Mutating a minibinder against a Bacillota phosphoesterase

The target is a phosphoesterase from Bacillota, or possibly one domain of it: MRILVVSDTHGDVYSLQQAVLQQPKAEVIIHLGDGASEASDLKFQYPNKAVLQVRGNCDWGNSLPIFGIQTIEGKRFFFTHGHAYHAKSGMLSLVMAARENHADVLLFGHTHLAVTDYENGLYIMNPGTLSGSGCGRKTYGIVDITPAGIVTNIMNLR

The starting binder has 63 residues: MKITIERDEDDVTVDIELDDGDELMLNNSFEASVSDGVLTFRNTSQGQILRFSAEEGVTISHD

A model of the two together, with the target as the first chain:
Amino acid sequence: MRILVVSDTHGDVYSLQQAVLQQPKAEVIIHLGDGASEASDLKFQYPNKAVLQVRGNCDWGNSLPIFGIQTIEGKRFFFTHGHAYHAKSGMLSLVMAARENHADVLLFGHTHLAVTDYENGLYIMNPGTLSGSGCGRKTYGIVDITPAGIVTNIMNLR
Amino acid sequence: MKITIERDEDDVTVDIELDDGDELMLNNSFEASVSDGVLTFRNTSQGQILRFSAEEGVTISHD
């Protein structure tokens, strides 16, 4: 099972669409916030894919949750934008929340800094940003789940 | 099992299609080696190791 993880699209509809097209076998798309409108549109464009969304600090006037918990292929995902957990000030609150929820995978955004890490059975990923700043690379994340385990990776948008 | 390796400038991706149709995608953070018929990909920053062999298929472990 492949999961596409994206965040902080900030209205860059084209870059989001390119990430989905580059990973056509991803059955699940997780959007970590700050792009609620373009993320919601994916549900209509790809009715056969599961699109999961959480609320970022820039997402106004919607009913999206602050965090999500989902079991996918027997692995428990805790995913959030991270602003409510002070992600720019460190990882302590995020990791505590993920472990309290018995997560196998923690996904967060907000910082626009792509990272993968592993800590005592917890996979940690920030996919970076797909927004069109002039200075940074546009990135997205992949989570591959197999019977043998989990692999997480960051991809540059091509 | 099928392994596809693509390079675009400094970006290297390895796409591994398993016999059951599952896929694994790896990037430059993994280092590849071969010894005694075992293909190994190691990410030292995460401590993750993937081993591919004819006898055991894929195994994933952590240091």

The site consists mostly of target strands, particularly the stretch from Asp144 to Asn156, which turns at Pro147 and Ala148. The binder's third strand makes backbone hydrogen bonds to this stretch, while its sixth and seventh strands reach target Tyr123. All structures and binding effects described here are computed, and none is measured. The starting binder is the first working design.

Round 1 combines D8E and L26H. Asp8, on the binder's first strand, forms a salt bridge with target Arg158, and Leu26, on the third, grazes target Val151 and Asn153. Carrying both, the binder is predicted to bind far worse than the working design. No reliable bound structure emerges, so neither mutation can be singled out, and both are dropped.

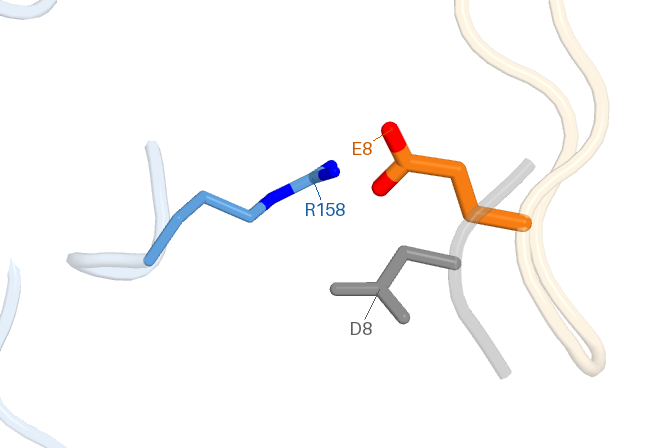
D8E near target Arg158, laid onto the earlier design's pose, with the old side chain gray, the new one orange and the target blue. Only one of the repeated predictions is pictured each time, with dashes for its possible hydrogen bonds; the text counts only contacts that most of the models share.

Round 2 pairs N27H with H62L. The binder's loop residue Asn27 hydrogen-bonds to target Asn153 and the backbone of Ile154. His62, on its seventh strand, rests against target Tyr118 and Tyr123 and hydrogen-bonds to the latter. The modelled complex appears far less stable, and the pair is discarded. Its geometry is uncertain, but disrupted hydrogen bonding at either position could be responsible.

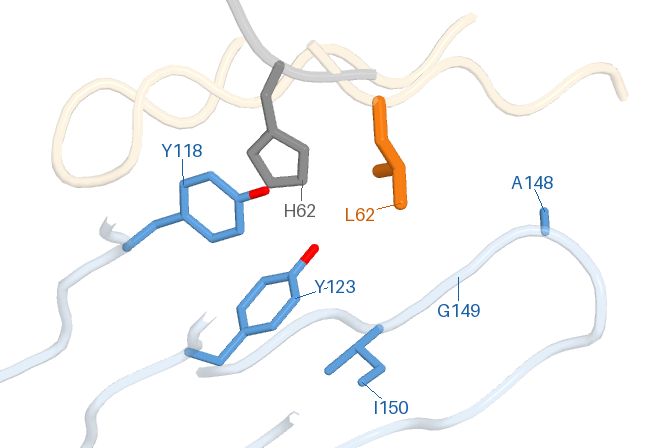
H62L laid onto the earlier design's pose, near target Tyr118 and Tyr123.

Round 3 tests M25Y and I60Q. Binder Met25, on the third strand, touches target Arg2 and Met155, while Ile60, on the seventh, covers target Ala148 and Gly149. For this variant, the interface is predicted to bind far worse, and neither change is kept. Tyr25 retains the backbone bonds to target Asp144 and Asn153, and Gln60 hydrogen-bonds to target Tyr123 and Ile150. Elsewhere, however, binder Asp8 loses target Arg158 and binder Asp11 loses its bond to target Asn156, suggesting an unfavorable shift of the binder.

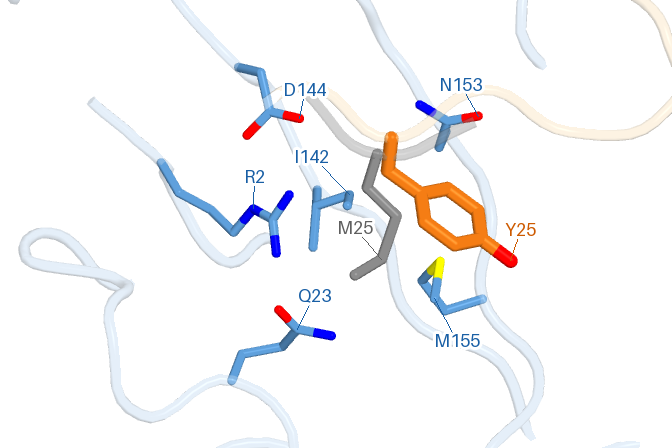
M25Y among target Arg2, Ile142, Asp144, Asn153 and Met155.

Round 4 makes L24N alone, at a third-strand leucine that lies against target Thr146 and Val151. The variant is expected to lose much of its affinity and is set aside. It cannot be placed on the target with confidence, probably because a polar amide is a poor substitute for leucine against this largely nonpolar patch.

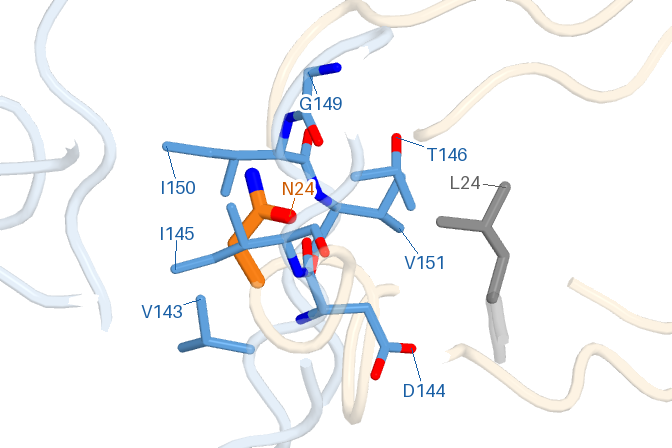
L24N laid onto the earlier design's pose, near target Thr146 and Val151.

Round 5 combines T13V and I60D. Binder Thr13, on the second strand, touches target Met155, and Ile60 covers the target's turn. Carrying these, the binder is predicted to bind far worse, so the working design stands. No dependable arrangement is found. Burying a charge against the turn could be costly, although Val13 may contribute.

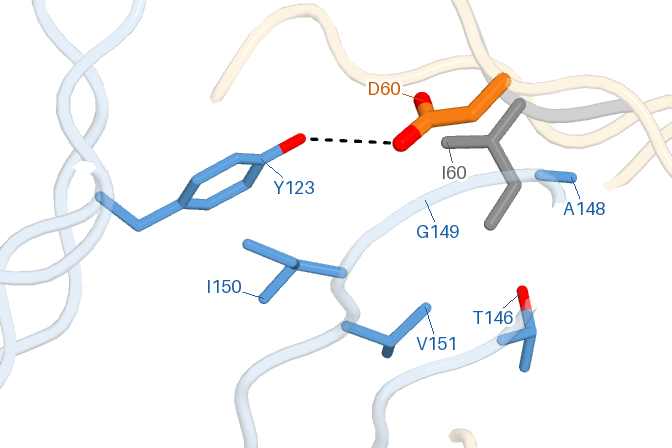
I60D near target Tyr123, Ala148 and Gly149.

Round 6 tries L26T and I60F, changing the light contact with target Val151 and Asn153 and the packing at target Ala148 and Gly149. The computed complex appears far less stable, and both are dropped. There is no trustworthy structure to inspect. Position 60 may need isoleucine's shape as well as its hydrophobicity, but each replacement has come with a second mutation.

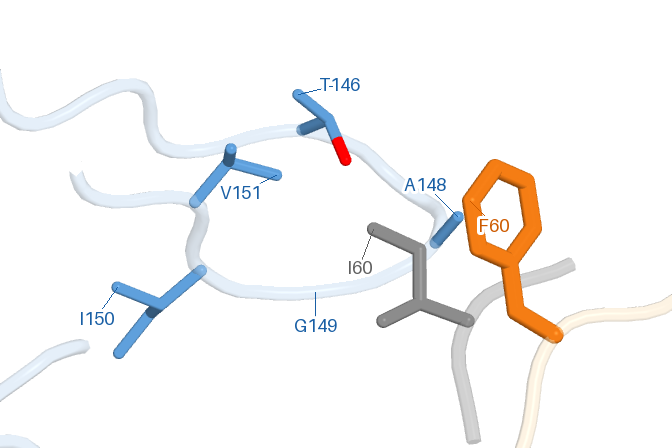
I60F near target Thr146, Ala148 and Gly149.

Round 7 introduces F30W in a binder loop, where Phe30 only brushes target Val151 and Asn153. For this variant, the interface is predicted to bind better, and it becomes the working design. Trp30 packs against target Val151 and hydrogen-bonds to Asn153, so the larger ring and its NH donor probably explain the gain. Other contacts adjust too, with binder Glu6 replacing Asp8 in a salt bridge to target Arg158.

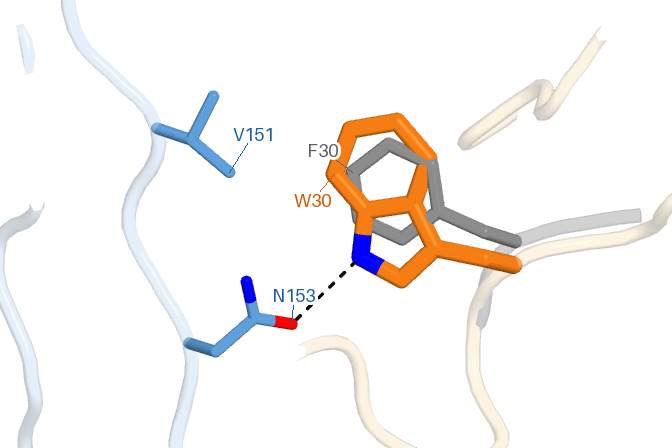
F30W beside target Val151 and Asn153.

Round 8 pairs D22E with S29K. Binder Asp22, on the third strand, hydrogen-bonds to the backbone of target Met1, while the loop residue Ser29 has no lasting target contact. The variant is expected to keep about the same affinity and is not adopted. Glu22 preserves the bond and reaches target Pro147, apparently to little effect, and Lys29 finds no partner.

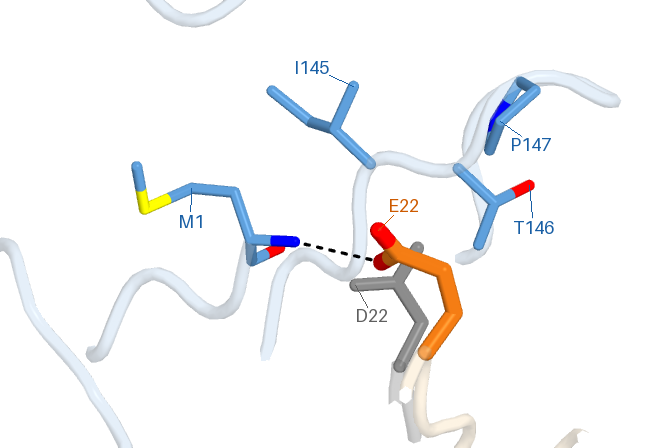
D22E near target Met1 and Pro147.

Round 9 makes E6K and T59V. Binder Glu6, on the first strand, pairs with target Arg158, and Thr59, on the seventh, makes no persistent contact. Carrying both, the binder is predicted to bind better, and they join the working design. Neither new side chain engages the target steadily. Binder Asn27 gains packing against target Asn153, but the contacts do not really explain the improvement.

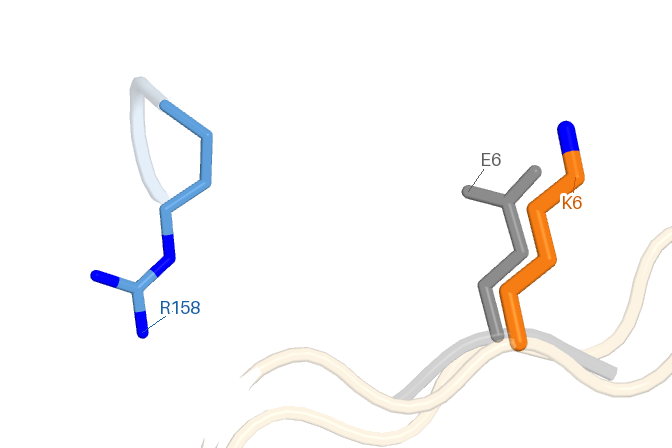
E6K near target Arg158.

Round 10 combines D11F and L24H. Binder Asp11, on the second strand, forms a salt bridge with target Arg137 and a hydrogen bond with Asn156. Binder Leu24 lies against target Asp144, Thr146 and Val151. The modelled complex appears far less stable, and the pair is discarded. No convincing binding mode remains. Losing Leu24 could suffice, as in round 4, though removing the aspartate may also hurt.

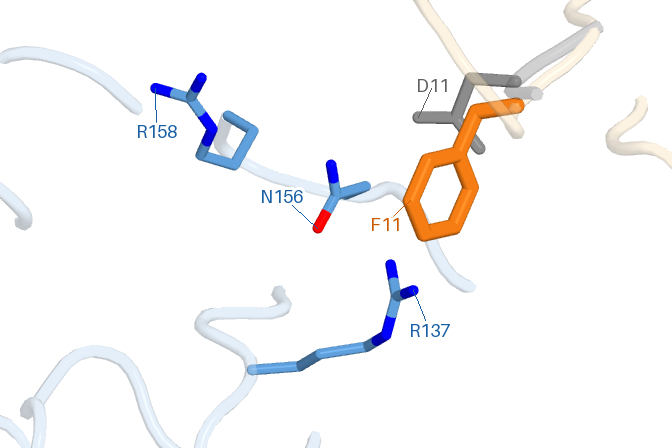
D11F near target Arg137, Asn156 and Arg158.

Round 11 tests D15Y on the second strand, where Asp15 has no steady partner in the working design. For this variant, the interface is predicted to bind worse, so aspartate stays. Tyr15 only skims target Arg2 and Gln23, while packing is lost between binder Glu23 and target Lys25 and between binder Asn27 and target Met155. The ring may disturb its surroundings for little return.

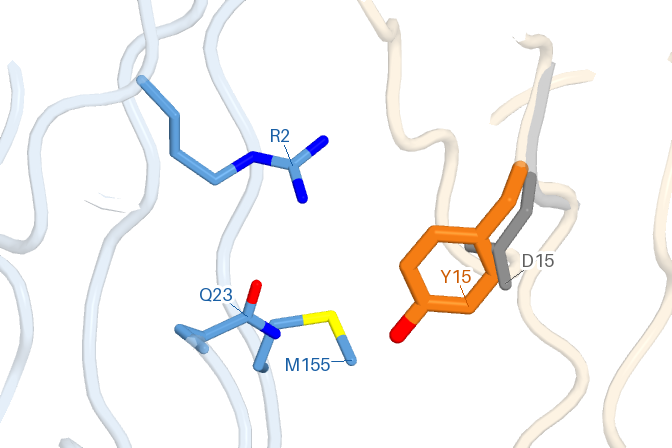
D15Y near target Arg2, Gln23 and Met155.

Round 12 joins L26H to Q46M. Binder Leu26 lightly touches target Val151, Asn153 and Met155, and the loop residue Gln46 hydrogen-bonds to target Thr116 and Thr152. The variant is expected to lose much of its affinity and is dropped. Met46 extends its packing to target Tyr118 and Tyr123 but gives up those bonds. His26 remains peripheral, while neighboring Asn27 loses its backbone bond to target Asn153. Either loss of hydrogen bonding could matter.

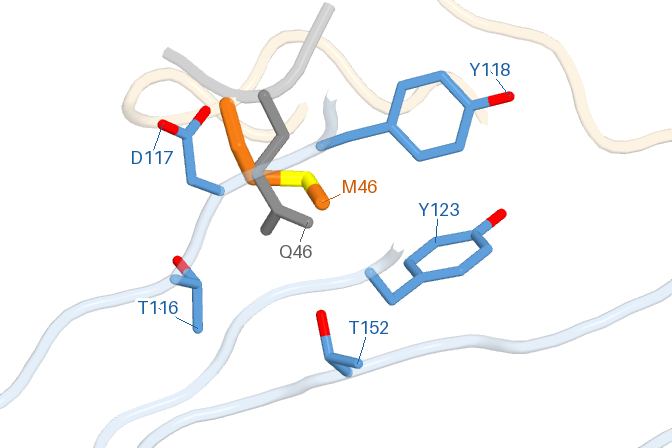
Q46M among target Thr116, Asp117, Tyr118, Tyr123 and Thr152.

Round 13 makes V58F on the seventh strand, where Val58 just reaches target Ala148. Carrying it, the binder is predicted to bind better and becomes the working design. Phe58 lies against target Thr146 and Ala148, suggesting that the ring covers surface that valine is too short to use.

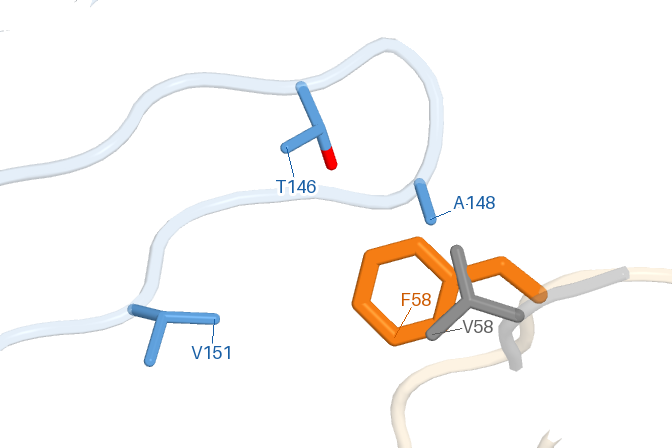
V58F near target Thr146, Ala148 and Val151.

Round 14 applies K6E, returning a lysine without steady target contact to the original glutamate. The computed complex appears about as stable as the working design, which keeps Lys6. The salt bridge to target Arg158 returns but seems worth little, perhaps because water competes for both charges. This hints that T59V mattered more in round 9, although it is not tested alone.

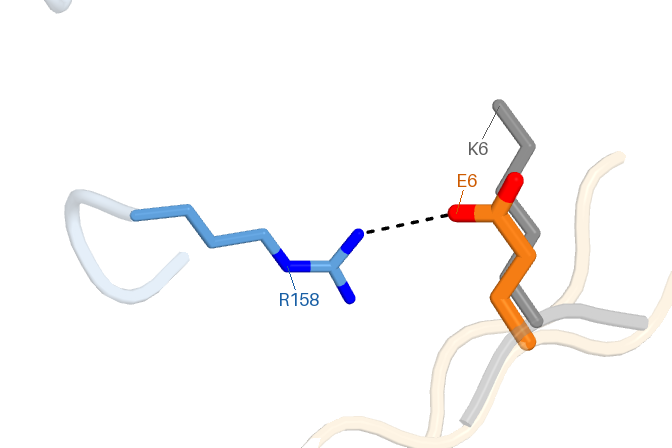
K6E near target Arg158.

Round 15 tries T44I at a binder loop position with no lasting target contact. For this variant, the interface is predicted to bind about the same, and threonine stays. Ile44 also fails to engage the target, which probably explains the indifference.

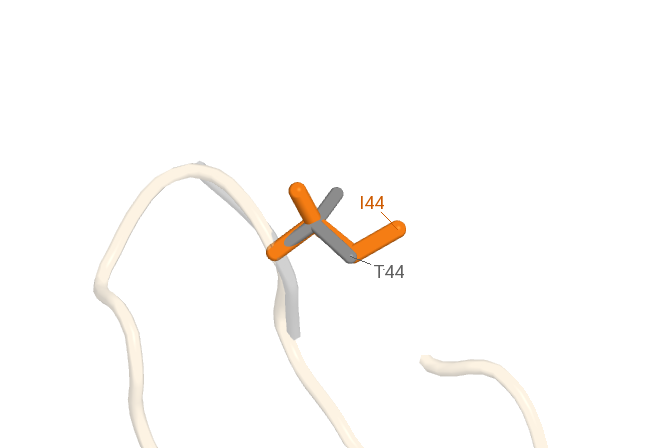
T44I, with no target residue close enough to be drawn.

Round 16 combines K6E with V14T on the second strand, and neither old residue holds a target contact. The variant is expected to keep roughly the working design's affinity and is not adopted. Glu6 again pairs with target Arg158 without evident benefit, and Thr14 stays out of the interface.

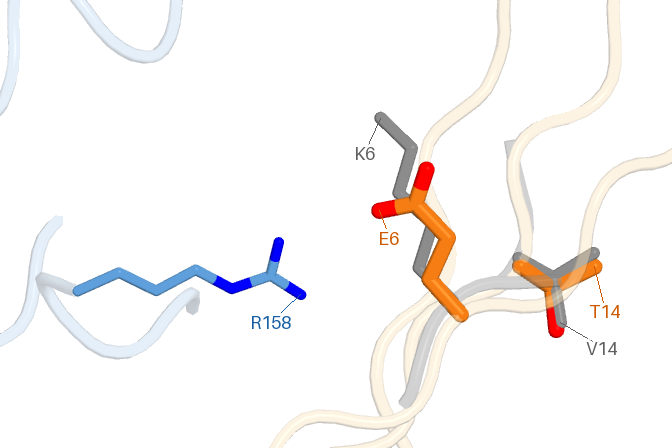
K6E and V14T, with target Arg158.

The best design is that of round 13, carrying E6K, F30W, V58F and T59V. Its interface is modelled with confidence, and it is predicted to bind far better than the starting binder: MKITIKRDEDDVTVDIELDDGDELMLNNSWEASVSDGVLTFRNTSQGQILRFSAEEGFVISHD

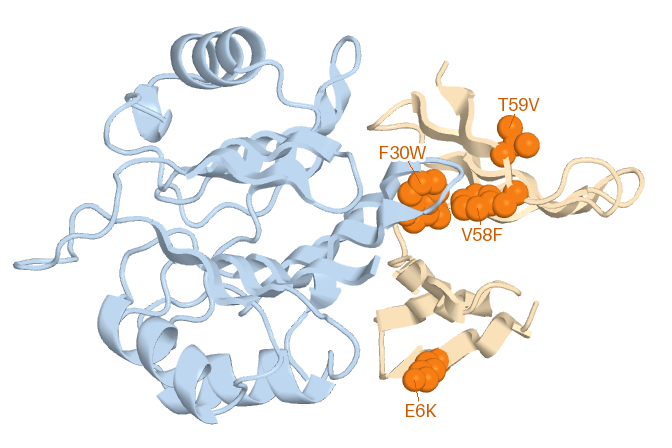
The final complex, with the target pale blue, the binder pale orange and the side chains that differ from the start as orange spheres.

The predictions favor a binder that keeps the backbone bonds from Met25 to target Asp144 and Asn153 and covers target Thr146, Ala148, Gly149 and Val151 with nonpolar side chains. Binder Leu24 has the clearest support, with Leu50 and Ile60 completing the packing. Larger aromatics are favored at two positions that start with only glancing contact: tryptophan at 30 and phenylalanine at 58. Around them, binder Asp11, Asn27, Gln46, Gln48 and His62 supply hydrogen bonds, and Glu23 pairs with target Arg2 and Lys25, though none of these is tested singly.

The predictions argue against a polar residue at binder position 24 and tyrosine at 15. Replacing Leu26 or Ile60, or trading hydrogen-bonding side chains for hydrophobic ones, also looks risky, on the evidence of paired mutations. An extra salt bridge to target Arg158 brings no clear predicted gain.